Student: The target is the ATP synthase epsilon chain from Coxiella burnetii, with this sequence: MAKTMQLEIVSAEAAIFSGKVEMIVVTGGMGELGIYPGHRQLLTSLKPGQIKAILEGGKEEVFYMSGGMLEVQPEIVTILADTALRAVDLDEAAAISAKEEAERRLAKQKAGIEYSKAMTELAEAAAQLRAIQMLRKSAKKH

The starting antibody Fv is: VH: QVQLVQSGAEVKKPGASVKVSCKAFGYTLTGYLIHWVRQAPGQGLEWVGWILPARDIKNYAQKFQGRVTMTRDTSISTAYMELSRLRSDDTAVYYCARSRLSNLAMDIWGQGTMVTVSS VL: DIQMTQSPSSVSASVGDRVTIACRASESVDDWLNWYQQRPGKAPQLLIYAASTLRSGVPSRFSGSGSGTDFTLTINSLQPEDFATYYCQQSWIAPFTFGGGTKLEIK

Predicted structure:
Amino acid sequence: MAKTMQLEIVSAEAAIFSGKVEMIVVTGGMGELGIYPGHRQLLTSLKPGQIKAILEGGKEEVFYMSGGMLEVQPEIVTILADTALRAVDLDEAAAISAKEEAERRLAKQKAGIEYSKAMTELAEAAAQLRAIQMLRKSAKKH
Amino acid sequence: QVQLVQSGAEVKKPGASVKVSCKAFGYTLTGYLIHWVRQAPGQGLEWVGWILPARDIKNYAQKFQGRVTMTRDTSISTAYMELSRLRSDDTAVYYCARSRLSNLAMDIWGQGTMVTVSS
Amino acid sequence: DIQMTQSPSSVSASVGDRVTIACRASESVDDWLNWYQQRPGKAPQLLIYAASTLRSGVPSRFSGSGSGTDFTLTINSLQPEDFATYYCQQSWIAPFTFGGGTKLEIK
């Protein structure tokens, strides 16, 4: 039997995922962090990024989060995020991440060339995300 | 207007407990973390812990583990911090403060509650 | 625990001066660094988060820089309302520790 731990992915007002997992990989701005059953206790901040969970039996679930906290306890790992969304795969999660990053840059810019670049990046990321979601919605009607 | 309003000053004897309240106005309490931070007279700031009221998820600085309990009543938009087995070095102003989950920047602070522990 | 060391512990300056306050972490906190201002008898107020991002409504004379272990808060053209105590805080790994503070006094 593969060793498992409880994973909770929650936003402030909603539960996004609750279930047994064999491990998770959290991908933030500084790289990947892998958490397995028995990992030492930890409470740390996470940058916006992807979460990959390997469920009991090896099936993968993928999520995006807007940044938040990782809390590791002996038998439970909790990810607390302002926004967290289930994604179909890593491509969708990457598109969400690119869109959120462009929006953050835009919020910081006053004007000029950096503002124009951030607007272009946002438009491209948003278009990519919409296209992925629309194609998948069409494919999933069955 | 967004604000946090705390309960009034307390005078306690060593060994007692104190429970400080923090009521949120102008925003949904459950959307943010509530931190507790204390400041002894003439000293700096010390993080005590936080609670996520929506989920009753909490984390305490190790120094306070076993003596502090953070709770909430979301129906009245109020968070609480209880500190037990008080000592004279627990004399401080206790602040509640909110933050988002993603950056832990405490953007709104309560006015503070002075807790005095003396024989 | 990550120790946060501020310097100087106090500084005297005149209105219009430029002041720089340093904050050093005992280990890298990336850009997980906040700055707070506390006027006498008042609660702290957030100035800067993520090392360099000004909170909405904070005057542009305040700026923050740094990453990793070394951070600075700069106040250009001091105003009378800027005389206060300033705290850095790391928000990377719990406990989310504060620096010892820097008291800015009018000369």

Tutor: Every structure and outcome here is a model's prediction, not an experimental finding.

Student: Numbering sequentially along the binder's heavy chain (HC) and light chain (LC), what does HC L101I in CDR-H3 do?

Tutor: It is predicted to be harmless, ranking about level with the start, which stays the baseline. Leucine lies against target A12, L80, A81 and D82. Isoleucine keeps L80, A81 and the backbone hydrogen bond to D82, and trades the other packing for target G68. A similarly sized hydrophobic side chain seems to serve equally well.

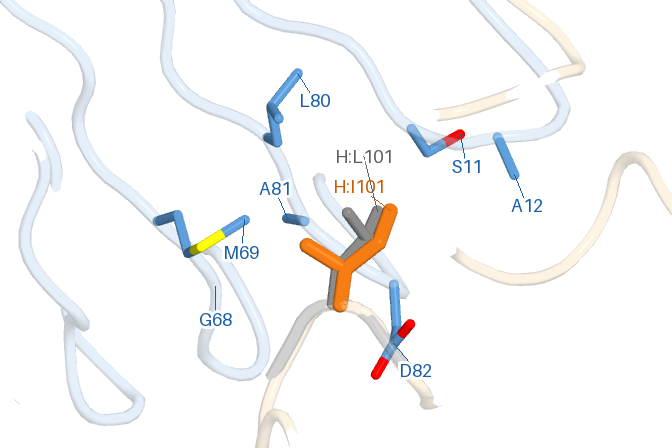
HC L101I near target G68, L80, A81 and D82, with the old side chain gray, the new one orange and target residues blue. The close-ups each come from a single predicted structure, whose polar contacts are dashed; the discussion ignores those that don't recur across predictions.

Student: What about LC W32H, in CDR-L1?

Tutor: That is a large predicted loss. Tryptophan spreads across S45, L46 and K47 of the target, and with histidine the binder cannot be placed with confidence. There are no new contacts to read, but the smaller, more polar ring plausibly covers this stretch too poorly.

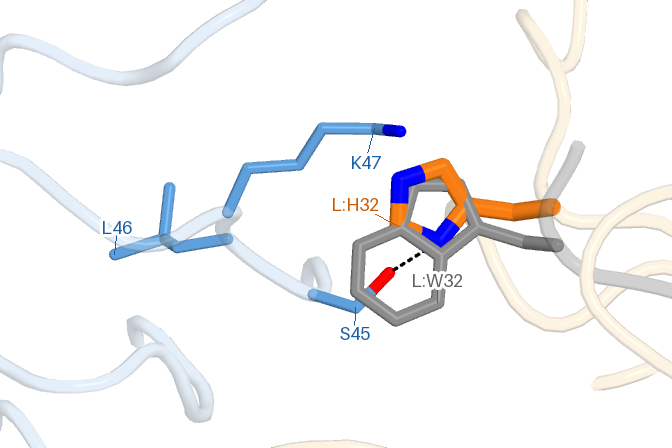
LC W32H beside target S45, L46 and K47.

Student: And HC R100Q in CDR-H3 together with LC W32E?

Tutor: This mutant ranks far worse. It gives up the arginine that forms a salt bridge with target D82 and the ring that covers target S45 to K47, and no reliable arrangement of the complex emerges. Glutamine lacks the charge and glutamate lacks the broad hydrophobic face, so either replacement could contribute.

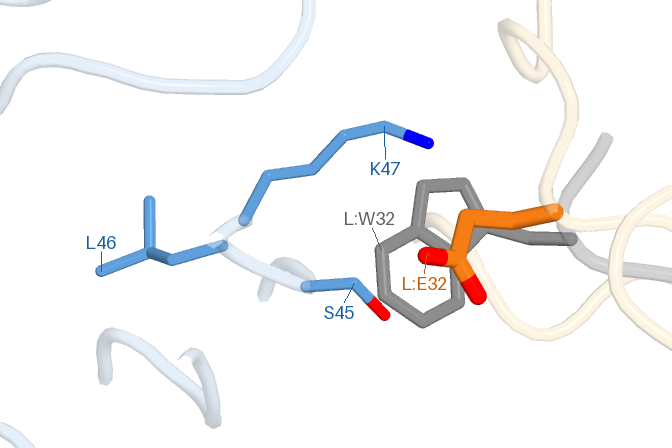
LC W32E with target S45, L46 and K47.

Student: How does HC G31K in CDR-H1 fare alongside LC T53K in CDR-L2?

Tutor: The pair is predicted to be helpful, and both replacements enter the baseline. HC G31 only grazes target A12, whereas the lysine forms a salt bridge with E13 in the same loop. LC T53 hardly reaches target K108, whereas its lysine rests on S116 and hydrogen bonds to T120, in a helical part of the target. Long side chains appear to reach polar partners that the short ones miss, though neither can be credited alone.

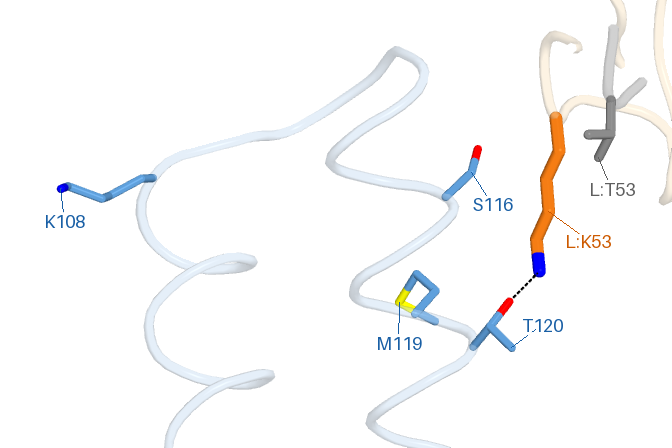
LC T53K among target K108, S116, M119 and T120.

Student: From that baseline, what happens with HC L101F?

Tutor: The predicted effect is negative. Leucine here touches target L80, A81 and D82, with its backbone hydrogen bonded to D82. Phenylalanine touches A12 and L80 and loses that bond. Contacts in CDR-H2 also shuffle, with HC W50 and I57 leaving target L80. The ring may be too bulky to sit where leucine does.

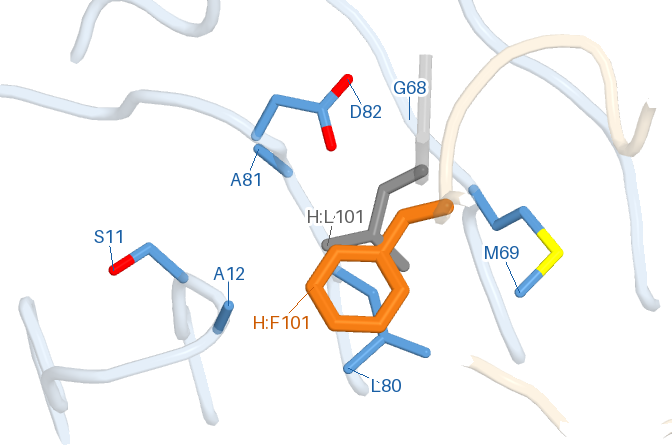
HC L101F near target A12, L80, A81 and D82.

Student: What if LC W32F comes with LC A94M, in CDR-L3?

Tutor: Together they are predicted to be harmless, and the baseline stands. Phenylalanine holds target S45 and K47 but not L46. Methionine still touches target L43, without alanine's backbone hydrogen bond to it. Elsewhere, LC L54 gains contacts with target I113 and S116, while HC K31 loses its salt bridge. A hydrophobic ring may be enough at LC 32, although the accompanying changes could mask a cost.

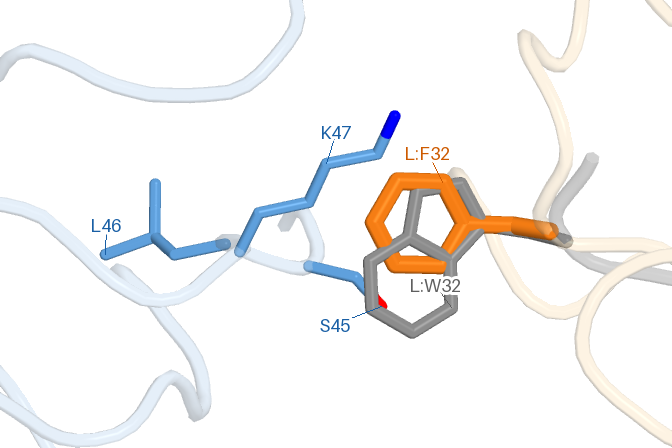
LC W32F next to target S45, L46 and K47.

Student: How about HC S102H, in CDR-H3?

Tutor: It ranks worse. Serine sits against target G67 and hydrogen bonds to D82 through both backbone and side chain. Histidine keeps all of that and adds packing against D82. LC W92 loses its backbone hydrogen bond to target T44, but the contacts do not clearly explain the result.

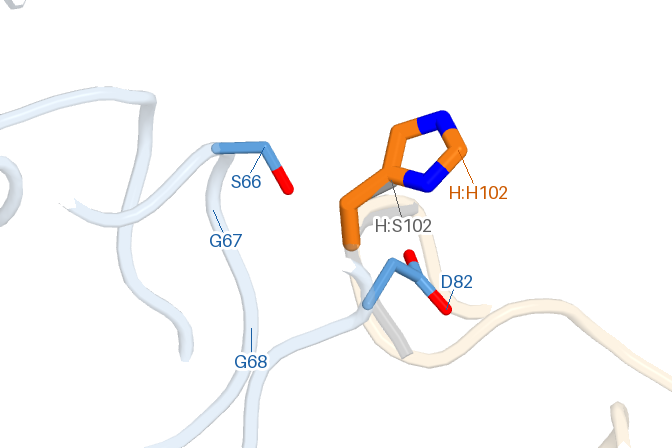
HC S102H with target S66, G67, G68 and D82.

Student: What does LC W32S do?

Tutor: It is predicted to be very harmful. The model again finds no trustworthy placement for the binder. Serine is presumably far too small to replace tryptophan's cover of target S45, L46 and K47, and like histidine and glutamate it offers little hydrophobic surface.

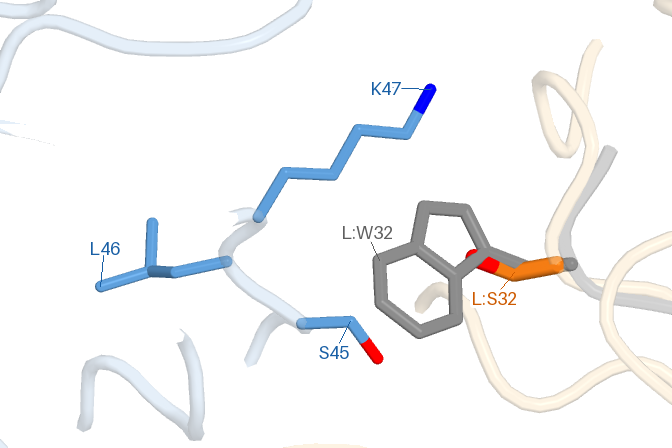
LC W32S alongside target S45, L46 and K47.

Student: And HC L101N?

Tutor: The predicted effect is strongly negative. Asparagine keeps the backbone hydrogen bond to target D82 and adds a bond to the backbone of A81, but it loses leucine's packing against L80 and D82. The backbone bond from HC S102 to D82 goes too, as does the HC K31 salt bridge. Since asparagine is close to leucine in size, the likely lesson is that an extra hydrogen bond cannot stand in for hydrophobic contact here.

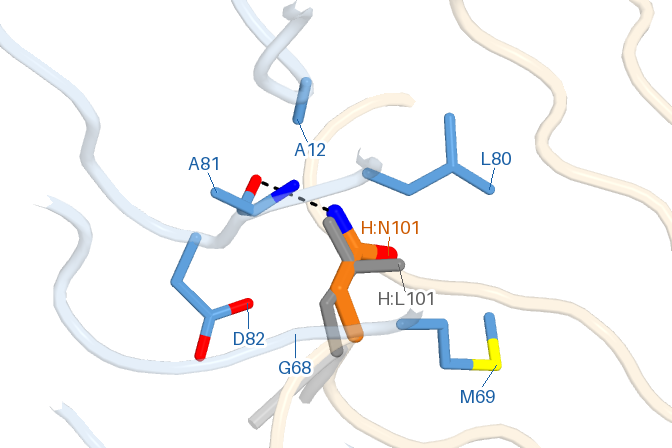
HC L101N beside target L80, A81 and D82.

Student: What comes of LC W32Y with LC K53S?

Tutor: A predicted loss. Tyrosine touches target S45 and K47 but not L46. Serine gives up the lysine's hold on target S116 and T120 and merely brushes E114 and Y115. LC D31 also loses its salt bridge with target K47 and lies near the like-charged E114, while HC I57 and L101 leave target L80. Phenylalanine makes the same contacts as tyrosine in a harmless mutant, which casts suspicion on the lost lysine, but tyrosine's hydroxyl could matter too.

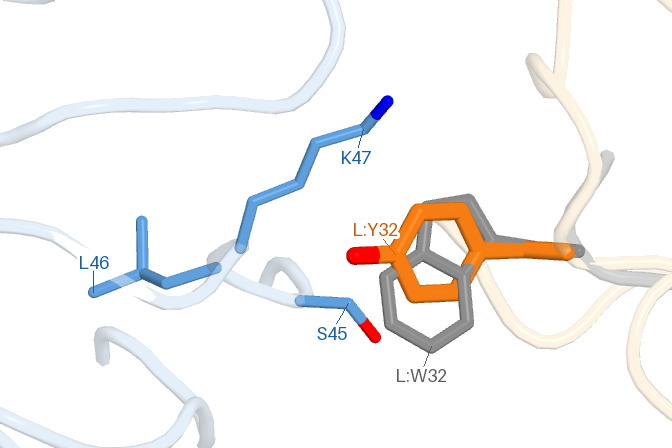
LC W32Y near target S45, L46 and K47.

Student: How does HC I57F, in CDR-H2, compare?

Tutor: It ranks about the same, so it is not carried forward. Isoleucine touches target L80, and phenylalanine extends across the strand residues V10, T78 and L80. Other contacts come and go, including the loss of packing between HC A54 and target A12, so the wider coverage may simply be offset.

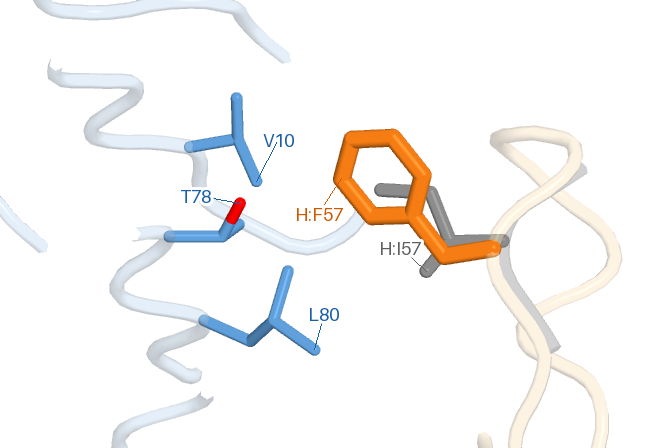
HC I57F with target V10, T78 and L80.

Student: What about LC W92Y, in CDR-L3?

Tutor: It brings a slight predicted gain and joins the baseline. Tyrosine keeps tryptophan's contact with target M30 and its backbone hydrogen bonds to T44 and S45. Packing against S45 goes, while LC S28 now reaches M30. Backbone bonds need no particular ring, and the smaller one may let its neighbors settle a little closer.

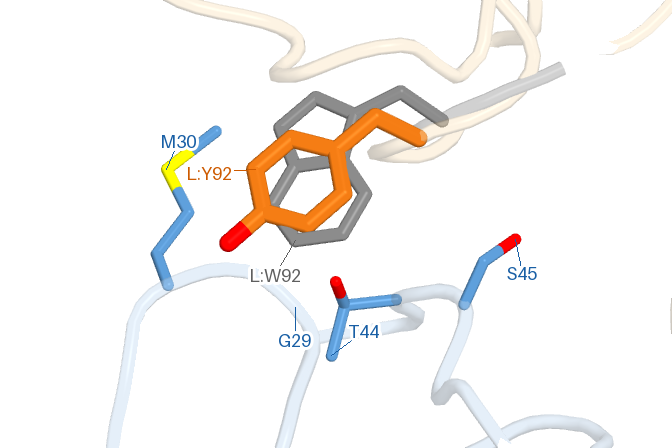
LC W92Y among target G29, M30, T44 and S45.

Student: And HC L52F with HC I57K, both in CDR-H2?

Tutor: The predicted effect is positive, and this mutant becomes the baseline. Leucine only skims target A12 and L80, whereas phenylalanine lies against S11, A12 and L80. At HC 57, lysine exchanges isoleucine's contact with L80 for a salt bridge to target E71. HC R55 gains hydrogen bonds to the backbone of target S11 and A14, although HC K31 loses its bridge to E13. The ring may take over the hydrophobic work while lysine pairs with the acid, but their separate effects are unknown.

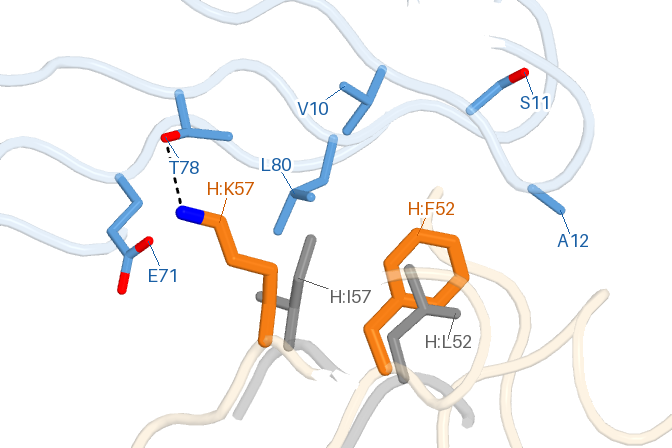
HC L52F and HC I57K near target S11, A12, E71 and L80.

Student: What does HC L101I do on this baseline?

Tutor: The predicted effect is neutral, and leucine stays. Isoleucine again keeps target L80, A81 and the backbone bond to D82, and packs against G68 instead of D82. HC K31 regains its salt bridge with target E13 while HC R100 loses its own with D82, and LC F96 replaces HC L33 against target M69. These exchanges seem to balance.

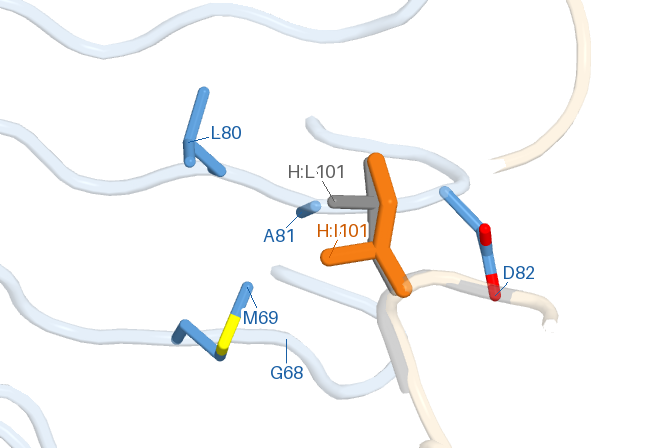
HC L101I beside target G68, M69, L80, A81 and D82.

Student: Which design ranks best overall?

Tutor: The one carrying HC G31K, L52F and I57K with LC T53K and W92Y. It ranks far better than the start, and its interface is predicted with confidence. Its sequence is: VH: QVQLVQSGAEVKKPGASVKVSCKAFGYTLTKYLIHWVRQAPGQGLEWVGWIFPARDKKNYAQKFQGRVTMTRDTSISTAYMELSRLRSDDTAVYYCARSRLSNLAMDIWGQGTMVTVSS VL: DIQMTQSPSSVSASVGDRVTIACRASESVDDWLNWYQQRPGKAPQLLIYAASKLRSGVPSRFSGSGSGTDFTLTINSLQPEDFATYYCQQSYIAPFTFGGGTKLEIK

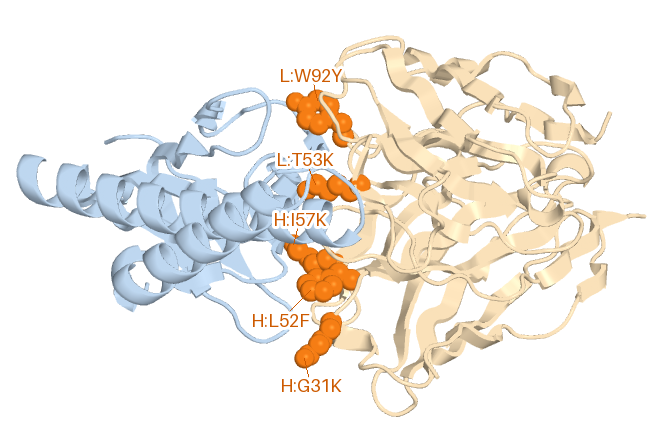
The whole final complex, with the target pale blue, the binder pale orange and side chains that differ from the start as orange spheres.

Student: So what does this target want from a binder?

Tutor: The predictions favor hydrophobic anchors with polar contacts around them. LC 32 suits a large hydrophobic ring over target S45 to K47, with tryptophan the best supported. HC 101 suits leucine or isoleucine against target L80 and A81. Beside it, HC R100 and S102 engage target D82, while the backbone of LC S91, Y92 and A94 hydrogen bonds along target L43 to S45.

Around those anchors, the favored design sets LC D30 and D31 against target K47, HC F52 against S11, A12 and L80, HC K57 against E71, and LC K53 against S116 and T120. Support for the last three comes from paired replacements, as it does for HC K31, whose salt bridge is absent from the final model.

The predictions argue against histidine, glutamate or serine at LC 32, a polar or bulky aromatic side chain at HC 101, and histidine at HC 102. They favor keeping the anchors intact over simply adding contacts.